# Fitting a minibinder to an exosome protein from Nitrososphaeria

How does a small protein grip a surface where charged side chains, exposed backbone and a few greasy groups lie side by side? That is the problem posed by this site on an exosome protein from Nitrososphaeria, since any polar group that a binder covers must give up its water. All structures and binding outcomes here are computed, not measured.

Target sequence: MAKLEVTIEVIIHATEDIEKFYEGFSEMFGLEKDIFSVSQVIGHFDNPIITIRAKITKKEALGFLAKFLEKISENQKNEIIEHIEERTENSTLYIRFDKQMFIQGKIEFREKEAIRLKIHTPVYNKKDTVKVFSEIFQKVI

Starting binder sequence: GPPEYEPSLSGLPSSELAYVLLKRYDAIAAAGADDAALAARFTPEEVERLIRYQLLTPRNSLLLPRTQAKFARVLRKLAREFGREEEFEAARRQ

Predicted complex (target, then binder):
Amino acid sequence: MAKLEVTIEVIIHATEDIEKFYEGFSEMFGLEKDIFSVSQVIGHFDNPIITIRAKITKKEALGFLAKFLEKISENQKNEIIEHIEERTENSTLYIRFDKQMFIQGKIEFREKEAIRLKIHTPVYNKKDTVKVFSEIFQKVI
Amino acid sequence: GPPEYEPSLSGLPSSELAYVLLKRYDAIAAAGADDAALAARFTPEEVERLIRYQLLTPRNSLLLPRTQAKFARVLRKLAREFGREEEFEAARRQ
């Protein structure tokens, strides 16, 4: 699985508890907080906005995807596959799931206020996008 | 009074609206003003959004613990000013 790369990104608002996100990633995916980088910007209301980001590659990315697929239902897996083409840009598949549900130990897909997964692998011919990403998900045990 | 030019609260994520509530409460409290002054800064629709957002702050909330406690206390005051305290209390029992 050459050049498989998963980026995890979470925007954490000033009222939210970053430690609960670190705990969630450790408990659900075995990802320790030291793999996350932290950046900050100031929002429109002078509010701190923190982004935490982790990039994992190769076998670690496969291991993450295996754990991710274990946490979701067959209907959720089908939803990802059915929408691969429209949710892929520049060889990167985007998956978003709810921040509050994640803290509660559940994966629920959501467009807003979401944890963002970016799954990147080379897709040399755009026509092969669905095939390439479907094969990745089929390989993951 | 707010400045002549104030950013719109429409479309804000609920967690940012909660931040605005707490920030405005701190300013009003620092000025020695009362809960009516706080209420003057919000619309009925924004209060409804905040009460609904409280339903999303269960025991295992994504909010900081001290922020969750403060949010509940300040929102109760705001809900009372809008005649929605019973709605707020019912939401907290969930």
């Amino acid at each position: 699985m050459a050049k498989l790369e998963v980026t995890i990104e979470v925007i954490i608002h000033a009222t939210e508890d970053i430690e609960k996100f670190y705990e969630g990633f450790s408990e659900m995916f075995g990802l320790e907080k030291d793999i996350f980088s932290v950046s900050q910007v100031i929002g429109h209301f002078d509010n701190p906005i923190i982004t935490i980001r982790a990039k994992i590659t190769k076998k670690e990315a496969l291991g993450f995807l295996a754990k991710f697929l274990e946490k979701i239902s067959e209907n959720q897996k089908n939803e990802i596959i059915e929408h691969i083409e429209e949710r892929t840009e520049n060889s990167t598949l985007y998956i978003r799931f709810d921040k509050q549900m994640f803290i509660q130990g559940k994966i629920e897909f959501r467009e807003k206020e979401a944890i963002r997964l970016k799954i990147h692998t080379p897709v040399y011919n755009k026509k092969d996008t669905v095939k390439v990403f479907s094969e990745i998900f089929q390989k993951v045990i | 009074g707010p400045p002549e030019y104030e950013p719109s609260l429409s479309g804000l994520p609920s967690s940012e609206l909660a931040y605005v509530l707490l920030k405005r409460y701190d300013a009003i409290a620092a000025a020695g003003a009362d809960d009516a002054a706080l209420a003057a800064r919000f619309t009925p629709e924004e209060v409804e959004r905040l009460i609904r957002y409280q339903l999303l702050t269960p025991r295992n909330s994504l909010l900081l613990p001290r922020t969750q406690a403060k949010f509940a206390r300040v929102l109760r005051k705001l809900a009372r000013e809008f005649g929605r305290e019973e709605e707020f209390e019912a939401a907290r029992r969930q």

Each mutant is built on the best design so far, the incumbent, and compared with it.

## Around target Phe45 and the helices opposite

Problem: Binder Ser8, in the N-terminal loop, only grazes target Phe45. Does the S8G mutant hold on more tightly?

Solution: Seemingly not; its predicted grip stays similar, and the incumbent stands. Glycine grazes the same ring, so the hydroxyl probably contributes little.

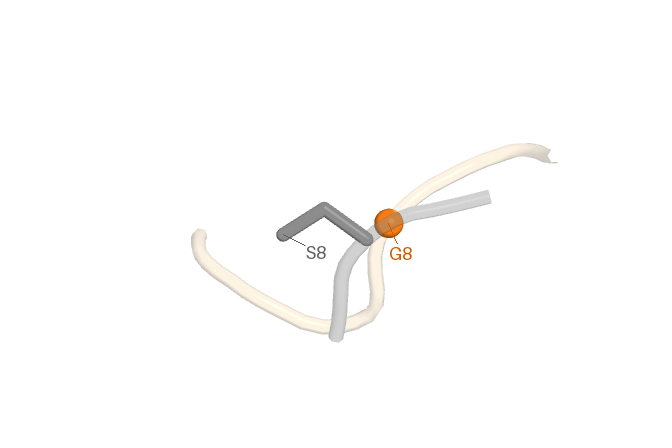
S8G, with no target residue near enough to draw; close-ups show old side chains in gray, new ones in orange and target residues in blue. Here and below, any dashes link polar atoms that lie close in one sampled model; some don't hold up in repeat predictions, and the text doesn't count them.

Problem: S8I/K23H/L64N changes Ser8 and two other binder residues. Lys23, in helix 1, pairs with target Asp46 and hydrogen-bonds to the Phe45 backbone. Loop residue Leu64 lies against target Thr15 and Asp17, bonding backbone to backbone with Thr15. Is binding gained or reduced?

Solution: Reduced, by prediction. Asn64 adds bonds to the target backbone, but Ile8 makes no steady contact and His23 merely rests on target Phe45. The lost salt bridge is one suspect among several.

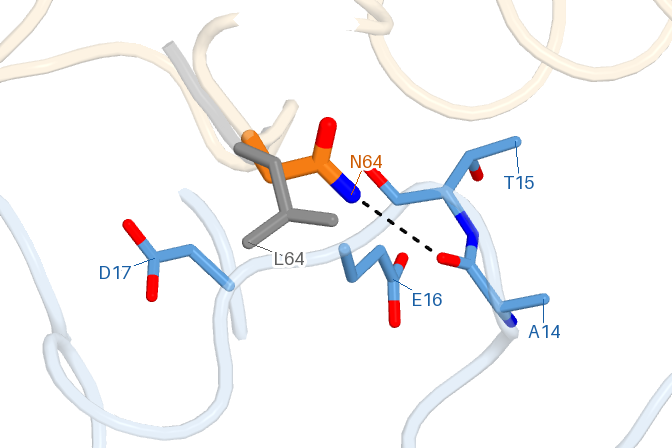
L64N beside target Ala14, Thr15, Glu16 and Asp17.

Problem: Binder Leu62, in a loop, nestles against target Glu16, Lys99 and Gln100, while its backbone bonds to Asp17 and Gln100. Does L62F show enhanced affinity?

Solution: No, predicted affinity is greatly diminished, and no reliable pose emerges. The ring may be too bulky for this recess.

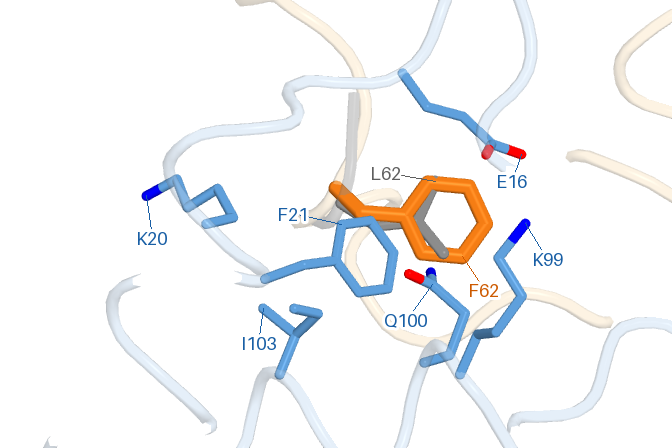
L62F among target Glu16, Lys20, Phe21, Lys99, Gln100 and Ile103.

Problem: K23I alone replaces the binder lysine that engages target Phe45 and Asp46. Does the mutant hold on more tightly?

Solution: Seemingly not; the modelled grip loosens. Ile23 only brushes target Phe45. With no amino group it forms neither the salt bridge nor the hydrogen bond, which likely explains the loss.

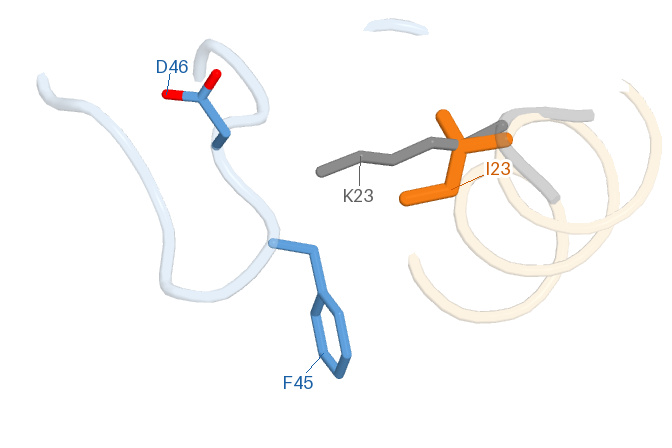
K23I beside target Phe45 and Asp46.

## The binder loop along target Thr15 and Gln100

Problem: Binder Pro13 rests on target Glu113, Asn60 bonds to target Gln100 and the Ile103 backbone, and Pro65, in helix 4, skims target Asp17. Is binding gained or reduced with P13K/N60R/P65I?

Solution: Sharply reduced in the prediction, with no trustworthy pose. Removing two prolines may loosen the backbone, but no single substitution can be blamed.

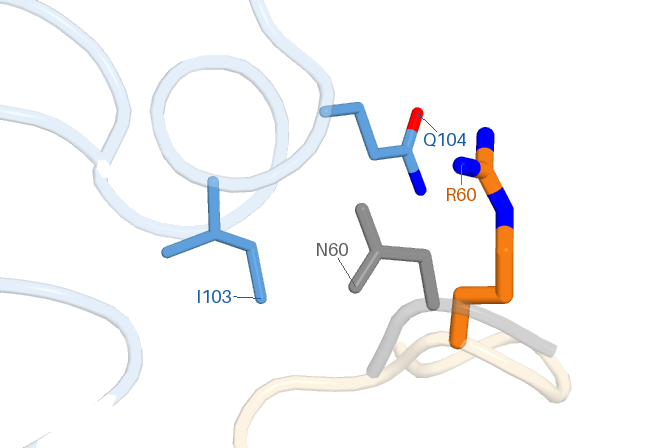
N60R beside target Ile103 and Gln104.

Problem: Binder Leu63 covers target Thr15, and its backbone accepts a hydrogen bond from target Lys20. Does L63F improve on the incumbent's affinity?

Solution: No, computed affinity is comparable, so leucine stays. Phe63 still covers target Thr15. The Lys20 bond and Asn60's bond to target Ile103 disappear, while binder Thr57 reaches target Gln100. This position apparently tolerates a larger hydrophobic group.

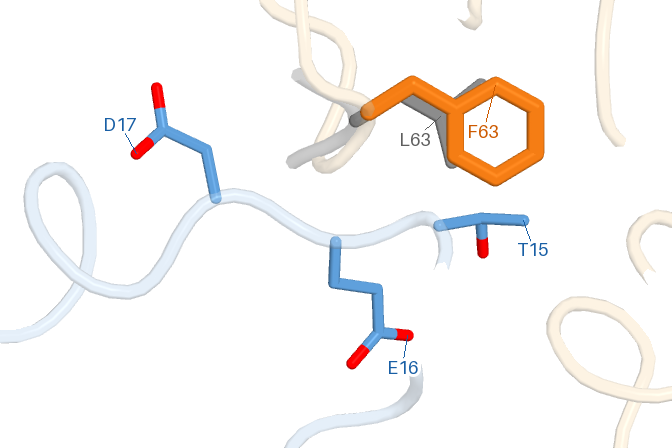
L63F beside target Thr15, Glu16 and Asp17.

Problem: Binder Leu64 lies across target Thr15 and Asp17. Does L64K hold on more tightly?

Solution: Seemingly yes; the predicted grip tightens, and this mutant becomes the incumbent. Lys64 keeps the backbone bond to target Thr15, adds a hydrogen bond to the Ala14 backbone and lies along Glu16 and Asp17. Positive charge plausibly suits these acidic neighbors, although no salt bridge appears.

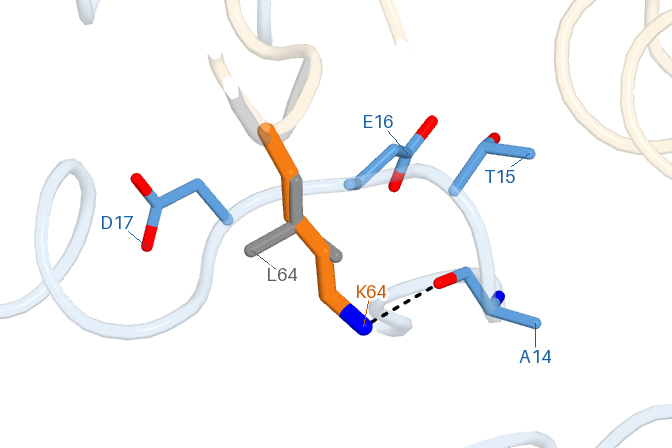
L64K beside target Ala14, Thr15, Glu16 and Asp17.

Problem: K23R/K64L/T67F alters the binder lysines that meet target Asp46 and Ala14, along with helix 4's Thr67, which touches target Thr15. Is binding gained or reduced?

Solution: Reduced, according to the model. Phe67 still touches target Thr15, but Arg23 misses the salt bridge and Leu64 gives up the Ala14 bond. Either loss could matter; positive charge at 23 does not guarantee pairing.

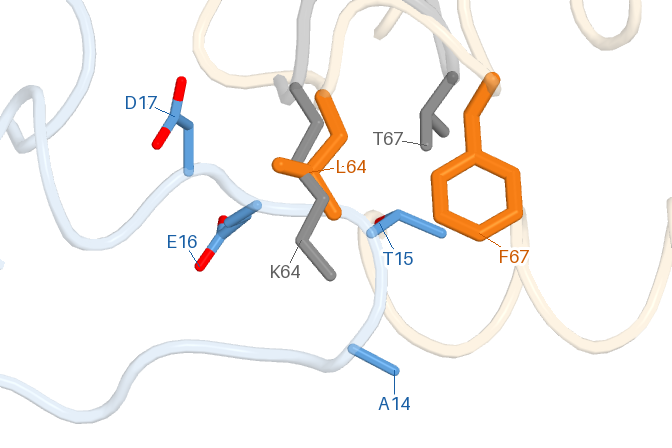
K64L and T67F beside target Ala14, Thr15, Glu16 and Asp17.

Problem: Binder Thr67 sits against target Thr15. Does T67P show enhanced affinity?

Solution: No, predicted affinity falls steeply. Pro67 keeps the contact, but binder Ser15 loses its backbone bond to target Thr15, and Pro13 leaves target His13. Proline lacks an amide hydrogen and may distort helix 4.

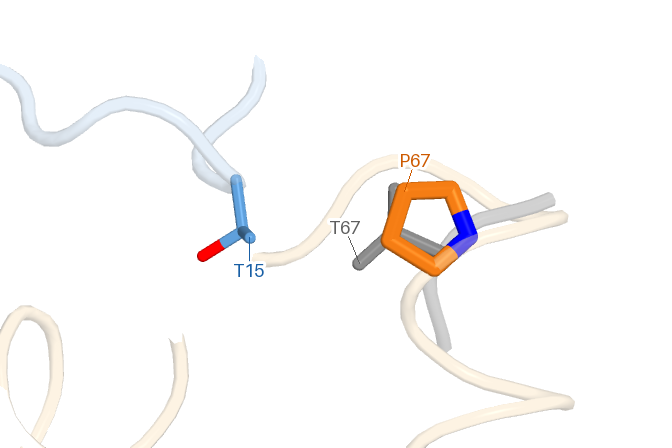
T67P beside target Thr15.

Problem: In the incumbent, binder Leu62 touches target Glu16, Phe21, Lys99 and Gln100. Does L62N hold on more tightly?

Solution: Seemingly not; the computed grip loosens greatly. Asn62 hydrogen-bonds to target Glu16 and Gln100, but leaves Lys99, and binder Asn60 loses its Gln100 bond. The new bonds probably fail to repay the cost of burying an amide beside target Phe21 and Ile103.

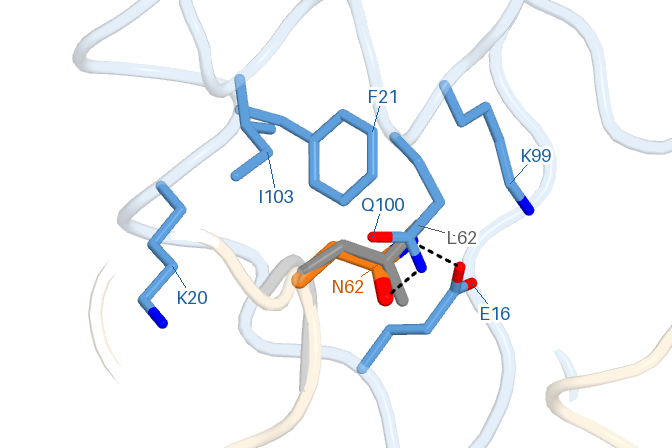
L62N among target Glu16, Lys20, Phe21, Lys99, Gln100 and Ile103.

## Helix 1 and the neighboring loop

Problem: Binder Ser8 grazes target Phe45, binder Glu16 in helix 1 touches target His13 and bonds to Asn47, and binder Asn60 bonds through its backbone to target Gln100. Is binding gained or reduced with S8G/E16V/N60T?

Solution: Gained, by prediction, and all three substitutions enter the incumbent. Gly8 has no steady contact, Val16 keeps target His13 without the Asn47 bond, and Thr60 keeps the Gln100 bond while reaching Gln104. S8G alone made little difference, which points toward the other two without separating them.

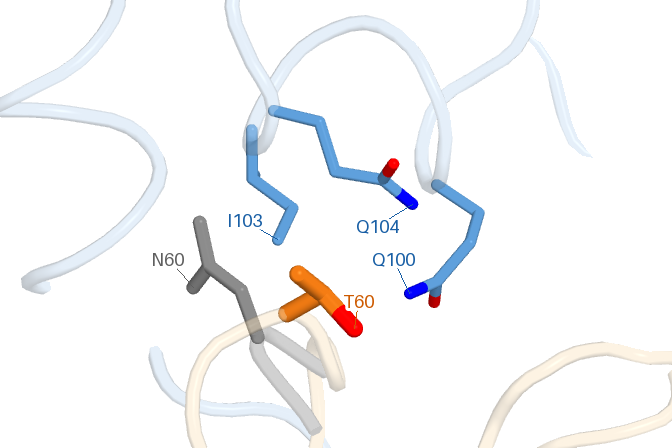
N60T beside target Gln100, Ile103 and Gln104.

Problem: Binder Ala18, in helix 1, just reaches target Thr15. Does A18G show enhanced affinity?

Solution: No, modelled affinity is diminished. The faint contact persists, so contacts do not explain the loss. Glycine may destabilize the helix.

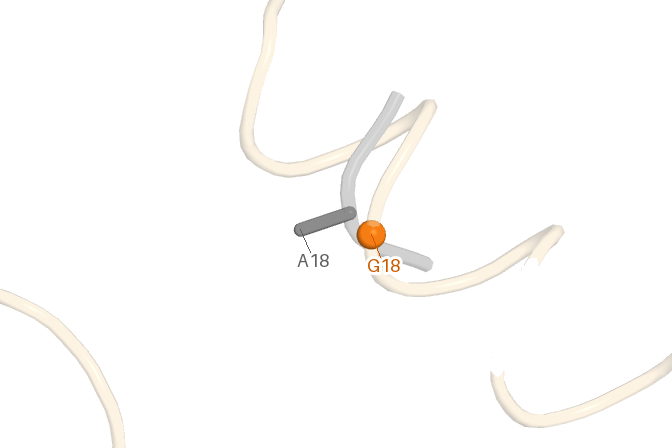
A18G, with no target residue near enough to draw.

Problem: Binder Val16 touches target His13, loop residue Pro58 skims target Lys20, and Lys64 bonds to target Ala14. Does V16E/P58K/K64L hold on more tightly?

Solution: Seemingly not; the predicted grip is far looser. Binder Glu16 regains target Asn47, but Lys58 finds no steady partner, Leu64 loses the Ala14 bond, and Leu63 loses its bond to target Lys20. Reversing L64K probably contributes, though the substitutions are not separated.

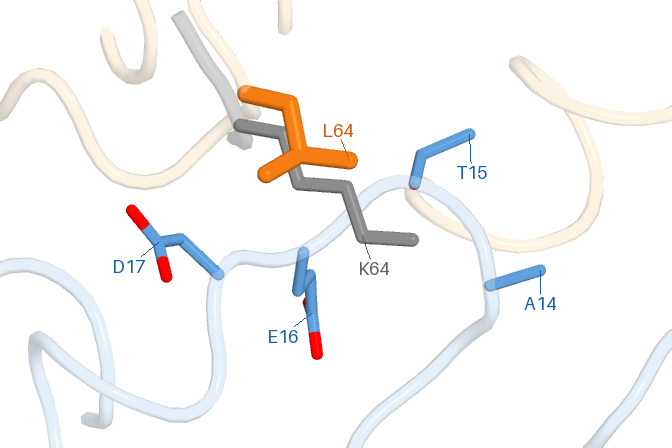
K64L beside target Ala14, Thr15, Glu16 and Asp17.

Problem: Binder Leu63 covers target Thr15 and bonds through its backbone to target Lys20. Is binding gained or reduced with L63Q?

Solution: Heavily reduced in the prediction, with no dependable pose. Since phenylalanine is tolerated here, the likely requirement is a hydrophobic side chain.

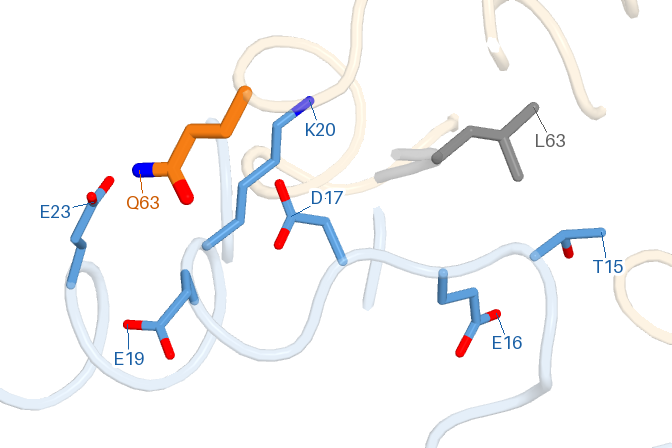
L63Q laid onto the incumbent's pose, beside target Thr15, Glu16, Asp17, Glu19, Lys20 and Glu23.

Problem: Binder Val16 rests on target His13. Does V16I show enhanced affinity?

Solution: No, computed affinity is greatly diminished, even though Ile16 keeps target His13 and adds Phe45. The contacts do not account for this; perhaps a larger branched side chain fits awkwardly.

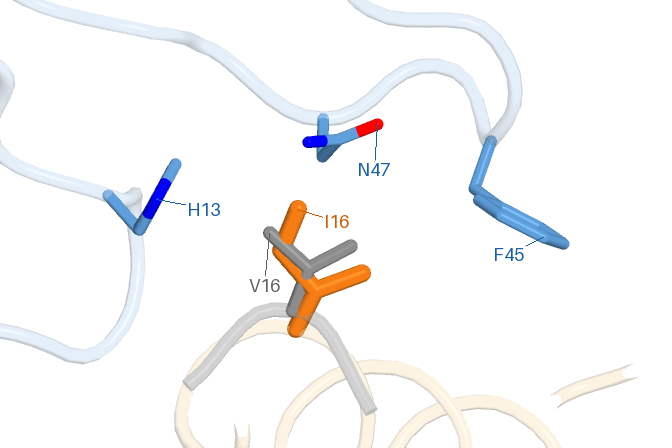
V16I beside target His13, Phe45 and Asn47.

Problem: Binder Val16 meets target His13, Tyr53 in helix 3 has no steady target contact, and Leu62 fills the recess by target Phe21 and Ile103. Does V16M/Y53W/L62I hold on more tightly?

Solution: Seemingly not; the modelled grip weakens drastically. Met16 touches target His13 and Asn47, Trp53 still has no steady partner, and Ile62 keeps its backbone bonds but loses target Ile103. A poorer fit at 16 or 62 is plausible, but neither is isolated.

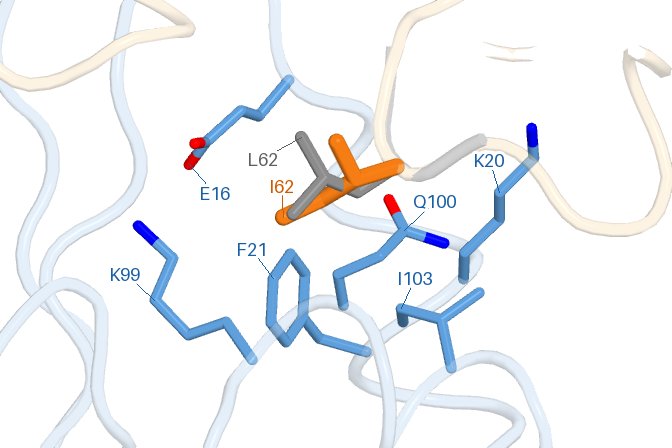
L62I among target Glu16, Lys20, Phe21, Lys99, Gln100 and Ile103.

## The helices flanking target Thr15

Problem: Binder Pro65, at the start of helix 4, skims target Asp17. Is binding gained or reduced with P65R?

Solution: Greatly reduced, by prediction. Arg65 makes no steady contact despite the nearby acid. Proline's value probably lies in shaping the adjoining binding loop.

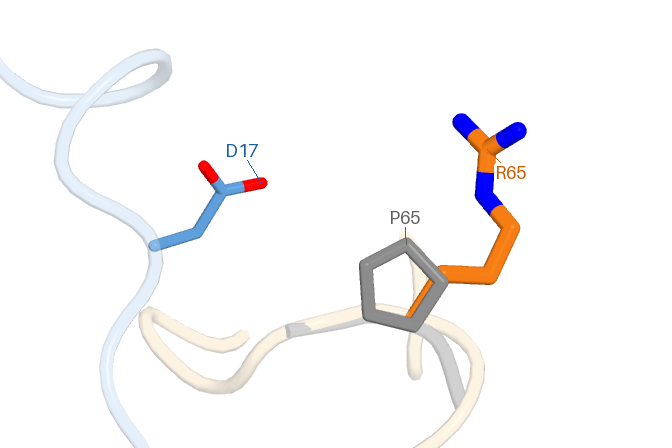
P65R beside target Asp17.

Problem: Binder Ala18 makes only glancing contact with target Thr15. Does A18V show enhanced affinity?

Solution: Yes, predicted affinity is enhanced, and the mutant becomes the incumbent. Val18 settles against target Thr15, as does binder Lys64, while Thr60 leaves target Gln104. The progression from glycine through alanine to valine suggests a small gap that rewards filling.

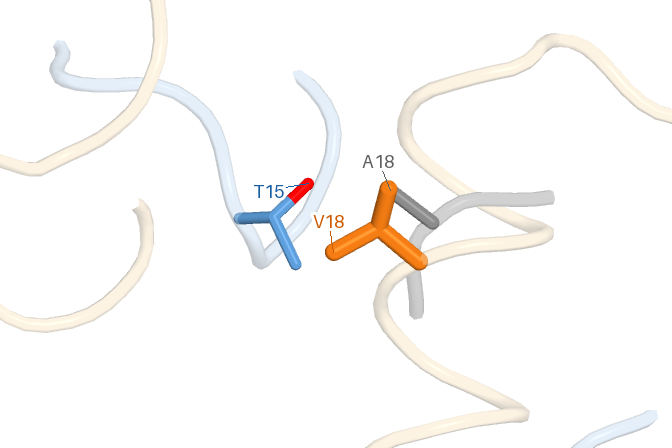
A18V beside target Thr15.

## What this target wants

The best design carries S8G/E16V/A18V/N60T/L64K. It is predicted to bind far better than the starting design, with a confidently modelled interface.

Final binder sequence: GPPEYEPGLSGLPSSVLVYVLLKRYDAIAAAGADDAALAARFTPEEVERLIRYQLLTPRTSLLKPRTQAKFARVLRKLAREFGREEEFEAARRQ

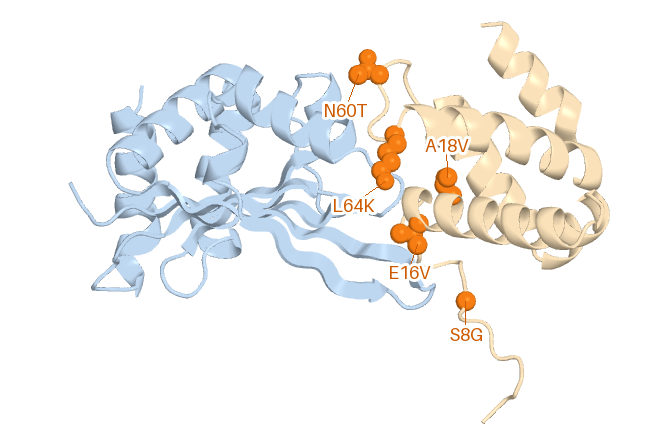
The final complex, with the target in pale blue, the binder in pale orange and side chains that differ from the start as orange spheres.

The predictions favor a binder loop that hydrogen-bonds through its backbone, from positions 60 to 64, to target Thr15, Asp17, Lys20 and Gln100. They favor leucine in the recess at binder position 62, a hydrophobic residue at 63, lysine at 64 beside the target's acids, and proline at 65.

In helix 1, they favor Val18 against target Thr15 and Lys23 paired with target Asp46. Val16 and Thr60 are supported only as part of a joint change. Binder Pro7, Leu9, Leu12 and Val20 surround target Phe45, and Tyr19 spans target Ala14, Thr15, Asn47 and Pro48, though none of these binder positions is varied.

The predictions disfavor polar side chains at binder positions 62 and 63, phenylalanine at 62, isoleucine at 16 or 23, glycine at 18, arginine at 65 and proline at 67. An added contact or hydrogen bond seems to help only when the side chain also suits the shape and polarity of its surroundings.